# A nanobody against a DUF4830 protein

The target is a DUF4830 domain-containing protein from *Bacillus shivajii*.

Target sequence: MRKISFLIFVSFIFIIGCQDREREGIPFPKEHENYLSSYGWDIRYSHSKVYFNYQETDKSIVHNQLNEHQKYVQEKKENANIDLTPYLDEPILQRGYIVETGSLNYDWIQAYVYEADDEMIGGYLVLYRKDKNDGVPVEIPLLDYQDLVG

Starting nanobody, numbered sequentially: QVQLVESGGGLVQAGGSLRLSCAASGRTDSIYNMGWFRQAPGKEREIVGAINLKLGMKYYADSVRGRVTISRDYAQNTVYLQMNSLKPEDTAVYYCAANRGSGFDIPFEGEFWAYWGQGTQVTVSS

Folding the sequences together gives this model.
Amino acid sequence: MRKISFLIFVSFIFIIGCQDREREGIPFPKEHENYLSSYGWDIRYSHSKVYFNYQETDKSIVHNQLNEHQKYVQEKKENANIDLTPYLDEPILQRGYIVETGSLNYDWIQAYVYEADDEMIGGYLVLYRKDKNDGVPVEIPLLDYQDLVG
Amino acid sequence: QVQLVESGGGLVQAGGSLRLSCAASGRTDSIYNMGWFRQAPGKEREIVGAINLKLGMKYYADSVRGRVTISRDYAQNTVYLQMNSLKPEDTAVYYCAANRGSGFDIPFEGEFWAYWGQGTQVTVSS
Repeated sequence: MRKISFLIFVSFIFIIGCQDREREGIPFPKEHENYLSSYGWDIRYSHSKVYFNYQETDKSIVHNQLNEHQKYVQEKKENANIDLTPYLDEPILQRGYIVETGSLNYDWIQAYVYEADDEMIGGYLVLYRKDKNDGVPVEIPLLDYQDLVG
Repeated sequence: QVQLVESGGGLVQAGGSLRLSCAASGRTDSIYNMGWFRQAPGKEREIVGAINLKLGMKYYADSVRGRVTISRDYAQNTVYLQMNSLKPEDTAVYYCAANRGSGFDIPFEGEFWAYWGQGTQVTVSS
């Protein structure tokens, strides 16, 4: 019987090693690894996987959820330099990864990539540190690791 | 803070169906995701599926894709996990979880989920 109390012990403070083993069974494409490595980012493990199917918006959902999708697309354009608009007629895969922080002073750095029809659309970063920005993560365009260090 | 109450677990024959419910109460205005994890004997706890409450996006683990459906009752802050074509391998304790997230995605890691139910047993007999 796996003890939940042990996982709770690890979950708050211990992102080291144990998390990596716990997530080894969630595979990710080599293409995403190569893409992020070309910017100097090394994947530690897979964090999330979501499909956006803008054309199959649930028609039983109230009007404001469609607005939230449109707002999301606009926010990615403005904050992440990712224009999803040409791809909205097909399902879009978003994969999120925890990447190595290296010499950067952050608690977590997440890298997200989008693809549609087996083509990379782009990516962005989410930067988190508990004592920065009132603990609110910051979304920025995908930058070279070296540019962020400097 | 936030309390999560699961219901609907039980014993079912292989090929059968179960519907789990998770009702959230308390300070629910900051919850971005609700979802389901499971832990089988001798195995690591794993995400089964979840829904982003703001964008309506859903995730299903590959091991259950096509056999489960997540839905929500907007008025009652309740999320449902409909499980069909159940297999003995689905036997586990199922936990409802919620996180406060930033609205960016649905994290796989349990440590990103702040609130947990007590768990409900699902047993699938052969």

All structures and binding effects here are model predictions, and experiments might show something different.

## CDR3 and CDR2 along the target's strand and helix

Trial 1 makes Pro107→His + Phe108→Trp in the binder's CDR3. Pro107 grazes target His47 and Ser48, while Phe108 lies against target Ile26 and the Ser46–Lys49 strand, pairing its backbone with His47. Predicted binding is greatly reduced. The variant cannot be placed reliably, so extra bulk and a looser loop are only possible explanations.

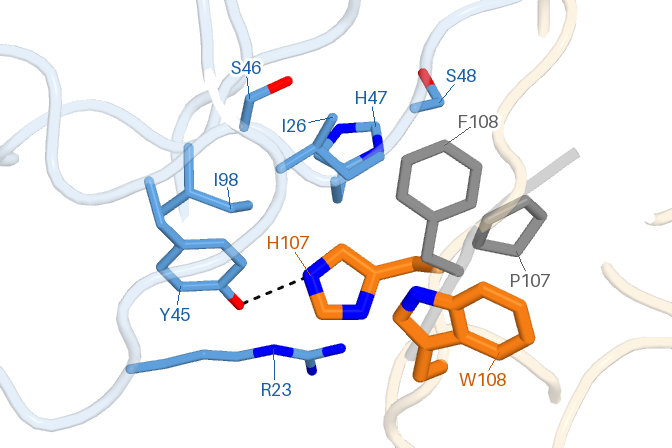
Pro107→His + Phe108→Trp near target Ile26, His47 and Ser48, with old side chains gray, new ones orange and target residues blue. In every panel, a dashed line is a polar contact in that particular model; the text counts only contacts that most of the models share.

Trial 2 applies Gly56→His + Phe104→Ile to the starting design, where these residues just brush target Gln65 and Gln94, respectively. Computed binding goes down. His56 hydrogen-bonds to target Gln65 and Ile104 meets target Phe52 and Tyr72, but binder Asp105 leaves target Ser48. The new contacts may not repay that disturbance.

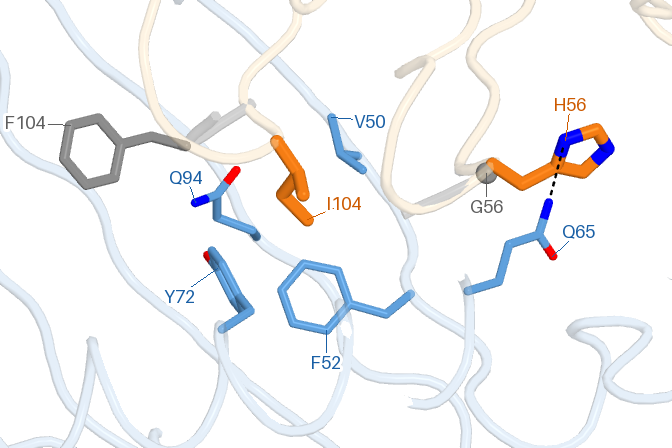
Gly56→His + Phe104→Ile near target Phe52, Gln65 and Tyr72, with the old binder overlaid on the new pose.

Trial 3 combines Met57→Phe + Phe108→Glu. Met57 rests on target Val50 and Phe52, and Phe108 on target Ile26 and the strand. The result is a predicted loss. Phe57 keeps the same partners, whereas Glu108 retains only the backbone bond to target His47, making lost aromatic packing the likelier cause.

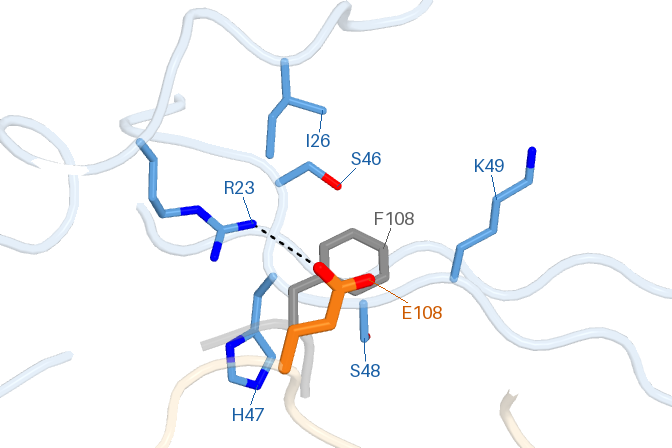
Phe108→Glu beside target Ile26 and Ser46–Lys49.

Trial 4 introduces Ser102→Asn + Gly110→Glu, at residues in faint contact with target Pro137 and Arg23, respectively. Predicted binding is improved, and this variant replaces the start as the working design. The binder shifts, but Asn102 only skims target Gln110 and Tyr112, and Glu110 has no steady partner. These contacts do not explain the gain.

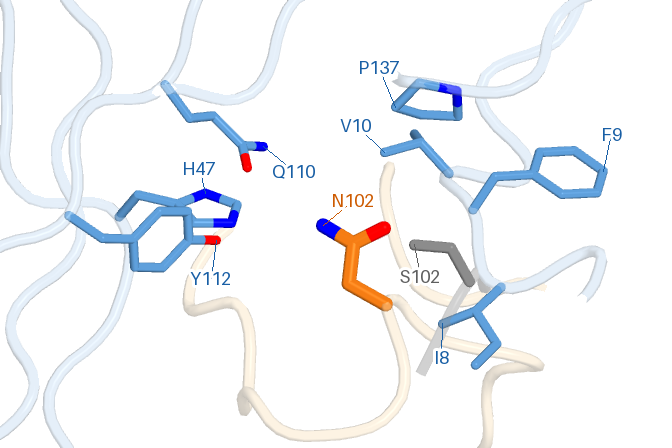
Ser102→Asn near target Gln110, Tyr112 and Pro137.

Trial 5 makes Asn52→Thr + Phe108→Glu. Asn52 has no lasting target contact, while Phe108 still covers the target strand. The variant is predicted to bind worse. Thr52 finds no partner, and Glu108 keeps target Ile26 and the His47 backbone bond but gives up the strand packing. As in trial 3, a carboxylate seems a poor substitute for the ring.

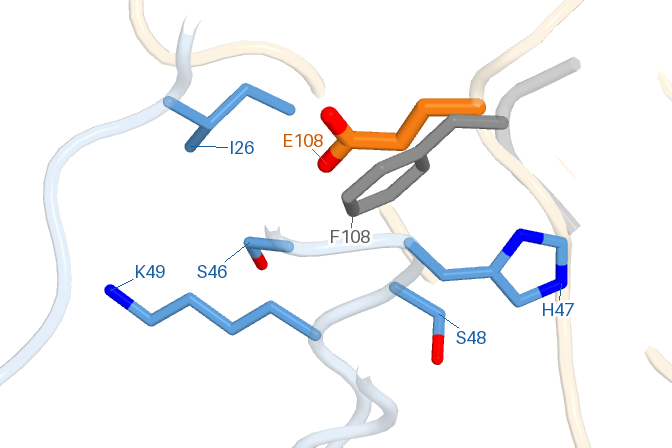
Phe108→Glu with target Ile26, His47 and Lys49.

## Side chains around target Lys49, Val50 and Tyr72

Trial 6 pairs Tyr32→Asn + Leu55→Tyr. Tyr32 makes no steady contact. Leu55 nestles among target Phe52, Glu68, His69 and Tyr72, its backbone bonding to Gln65 and His69. A large predicted loss follows. Asn32 stays unengaged, while Tyr55 lies farther along the target helix, at Lys71, Tyr72 and Glu75, hydrogen-bonding to the last. Binder Met57 and Tyr59 lose strand contacts, suggesting that the larger ring displaces CDR2.

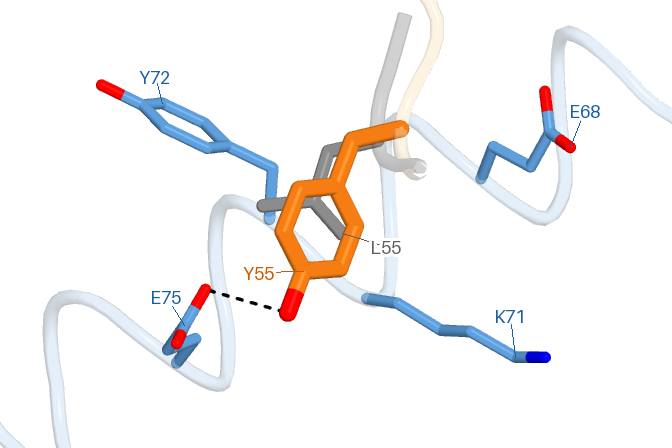
Leu55→Tyr near target Glu68, Lys71, Tyr72 and Glu75, with the old binder overlaid on the new pose.

In trial 7 the swaps are Leu53→Met + Tyr59→Asp. Leu53 lacks a stable partner, and Tyr59 leans on target Lys49. Computed binding goes down sharply, and no trustworthy pose emerges. Aspartate complements lysine's charge, but may be unable to replace a ring lying along its hydrocarbon chain.

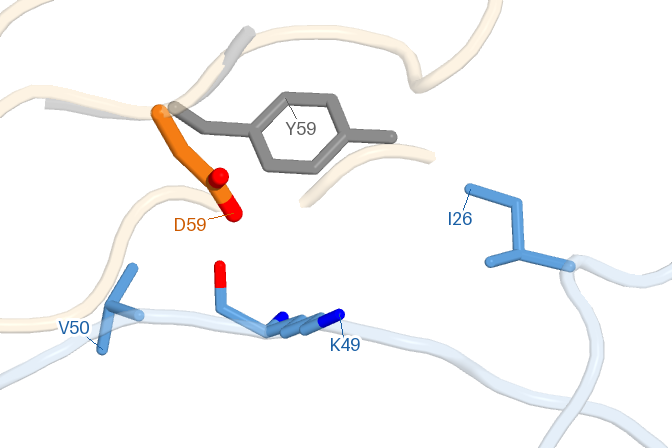
Tyr59→Asp near target Lys49 and Val50, with the variant overlaid on the earlier pose.

Trial 8 makes Ile106→Val + Phe112→Gln. Ile106 touches target Val50, and Phe112 sits against target His47 and Trp108. This variant is predicted to bind far more weakly. Val106 still reaches its partner, but Gln112 holds nothing and the binder moves. Losing the aromatic contact probably matters, although the shorter valine could contribute.

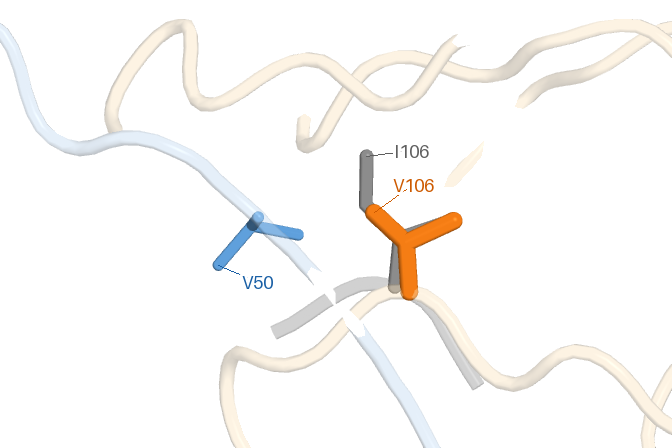
Ile106→Val beside target Val50.

## CDR2 position 56 and the CDR3 loop

Trial 9 brings Gly56→Tyr + Ala114→Asp to two positions without steady target contacts. Computed binding goes up, and both swaps join the working design. In a shifted pose, Tyr56 spreads over target Asn53, Glu56, Thr57 and Asp58, and its backbone bonds to target His69. Asp114 stays unengaged, so the ring's added surface is a plausible, though unisolated, cause.

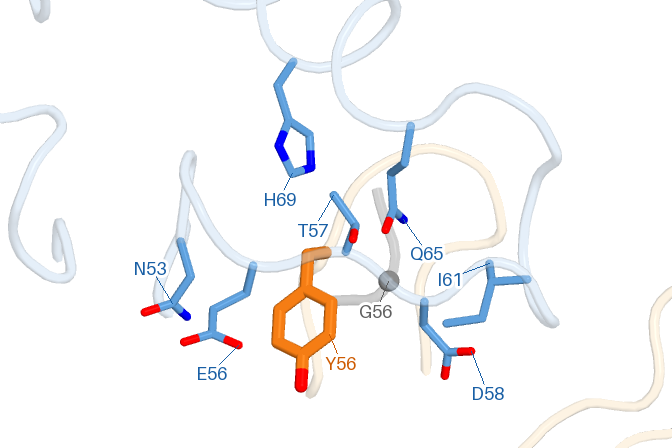
Gly56→Tyr near target Asn53, Glu56, Thr57, Asp58 and His69.

Trial 10 restores two glycines with Tyr56→Gly + Glu110→Gly. Tyr56 covers the target's Glu56–Asp58 loop, while Glu110 has no regular partner. Predicted binding is reduced. Gly56 only grazes target Gln65, and Gly110 makes no steady contact. Lost packing could account for this, as could greater flexibility in CDR3.

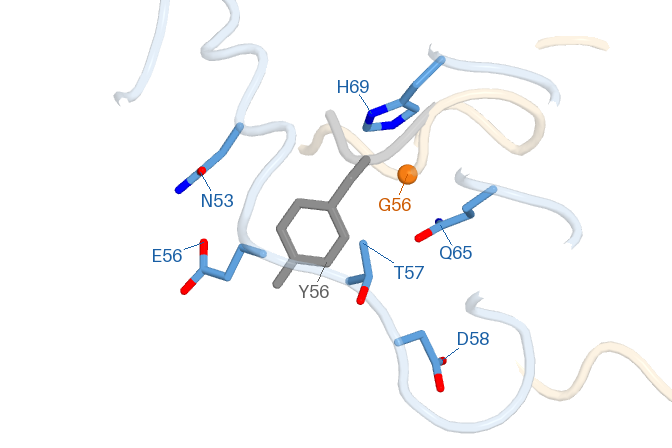
Tyr56→Gly near target Glu56–Asp58 and Gln65.

Trial 11 combines Tyr56→Gly + Phe104→Asp. Tyr56 lies on the same target loop, and Phe104 contacts target Tyr72 and Glu139, with a backbone bond to Gln94. Predicted binding is essentially unchanged, and the working design stays. Gly56 loses the ring's packing, but Asp104 forms a salt bridge with target Lys76 and hydrogen bonds to target Tyr72 and Tyr124. The two effects may cancel.

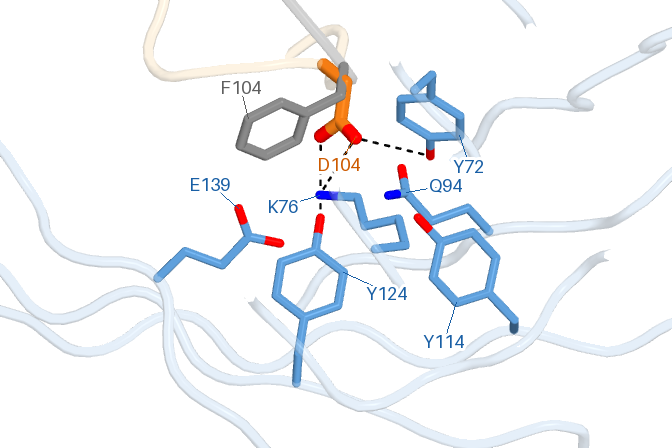
Phe104→Asp among target Tyr72, Lys76, Tyr124 and Glu139.

Trial 12 makes Tyr56→Phe + Pro107→Ala, changing the ring on the target loop and the proline that brushes target His47 and Ser48. The predicted loss is large. Both new residues keep their predecessors' contacts, yet binder Phe104 lets go of target Tyr72 and Gln94, and binder Asp105 leaves target Ser48. Proline's rigidity may hold CDR3 in shape, which would also fit trial 1.

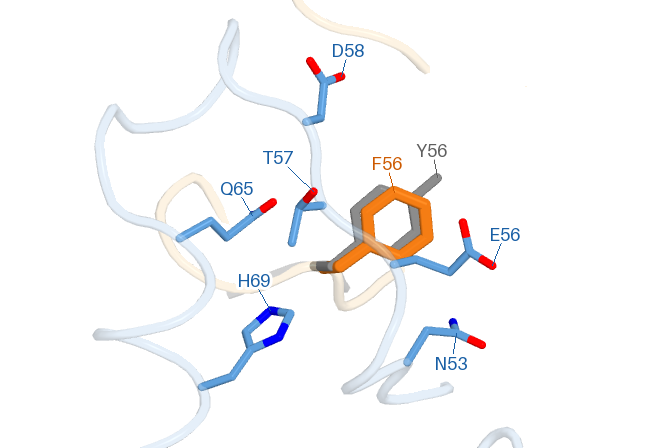
Tyr56→Phe beside target Asn53 and Glu56–Asp58.

Trial 13 introduces Tyr56→Asp + Tyr59→Glu, replacing the rings on the target loop and on target Lys49. The variant is predicted to bind much worse. Asp56 touches only target Gln65, perhaps repelled by target Glu56 and Asp58. Glu59 contacts target Lys49 and Val50 and bonds to the Tyr51 backbone, but the pose shifts and CDR2 loses its backbone bonds to target Gln65.

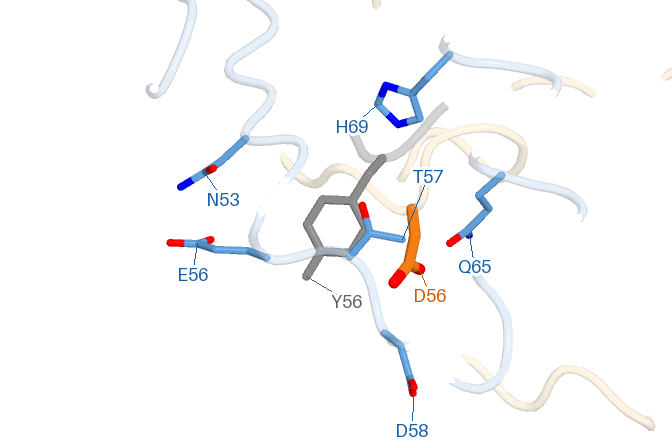
Tyr56→Asp near target Glu56, Asp58 and Gln65.

## The flanks of the binding loops

Trial 14 pairs Leu53→Ile + Glu111→Met. Leu53 lightly touches target Ile61 and Val62, and Glu111 has no persistent contact. Computed binding goes down. Neither new residue engages the target, while binder Lys54 and Tyr56 lose backbone bonds to target Gln65 and His69, respectively. Isoleucine's branching near the backbone may distort CDR2, though the evidence is indirect.

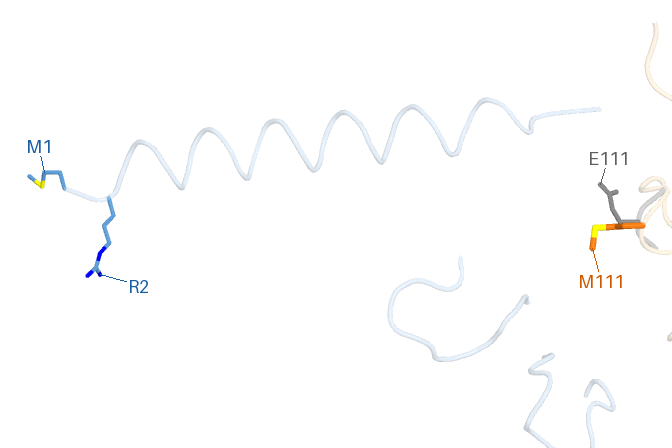
Glu111→Met with target Met1 and Arg2.

Trial 15 makes Gly101→Tyr + Phe104→Asp. Gly101 has no steady partner, and Phe104 rests against target Tyr72 and Glu139. The variant is predicted to bind more tightly and becomes the working design. Tyr101 hydrogen-bonds to target His47. Asp104 keeps target Tyr72 and forms a salt bridge with Lys76, despite the nearby target acids Glu75 and Glu139. The shifted pose also pairs the backbones of binder Lys58 and target Tyr51. These polar links probably help, but neither swap can take sole credit.

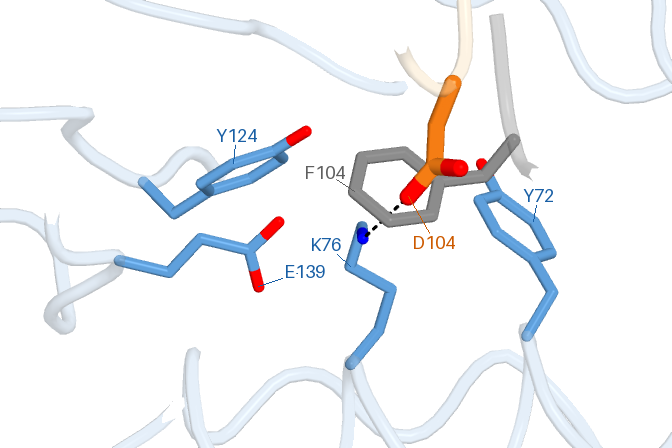
Phe104→Asp near target Tyr72, Lys76 and Glu139.

## The whole interface

The best design carries Gly56→Tyr + Gly101→Tyr + Ser102→Asn + Phe104→Asp + Gly110→Glu + Ala114→Asp, from trials 4, 9 and 15. It is predicted to bind far better than the start, with a confidently modelled interface.

Final sequence: QVQLVESGGGLVQAGGSLRLSCAASGRTDSIYNMGWFRQAPGKEREIVGAINLKLYMKYYADSVRGRVTISRDYAQNTVYLQMNSLKPEDTAVYYCAANRYNGDDIPFEEEFWDYWGQGTQVTVSS

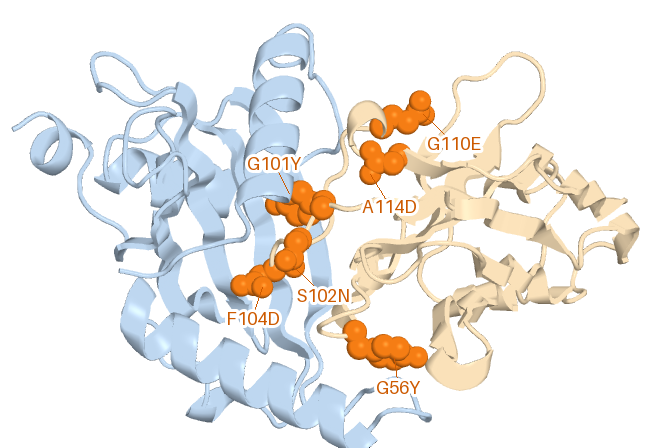
The final complex, with the target pale blue, the binder pale orange and side chains changed from the start as orange spheres.

The predictions favor a binder that grips the target's Tyr45–Phe52 strand, its Gln65–Lys76 helix and the loop between them. In CDR2, that means leucine at 55 against the helix, tyrosine at 56 on the loop, a nonpolar residue at 57 and tyrosine at 59 over target Lys49. In CDR3, they favor Phe108 on the strand, Pro107 beside it and an aromatic residue at 112, which in the final pose meets target Phe12 and Ile16. Polar links complete the fit: binder Tyr101 and Glu109 to target His47, Asp104 to target Lys76, and Asp105 to target Ser48 and Tyr112.

The predictions disfavor acids at binder positions 56, 59 and 108, larger side chains at 55 and 108, and replacement of Pro107 or Phe112. Because the swaps all come in pairs, each single-position preference remains an inference.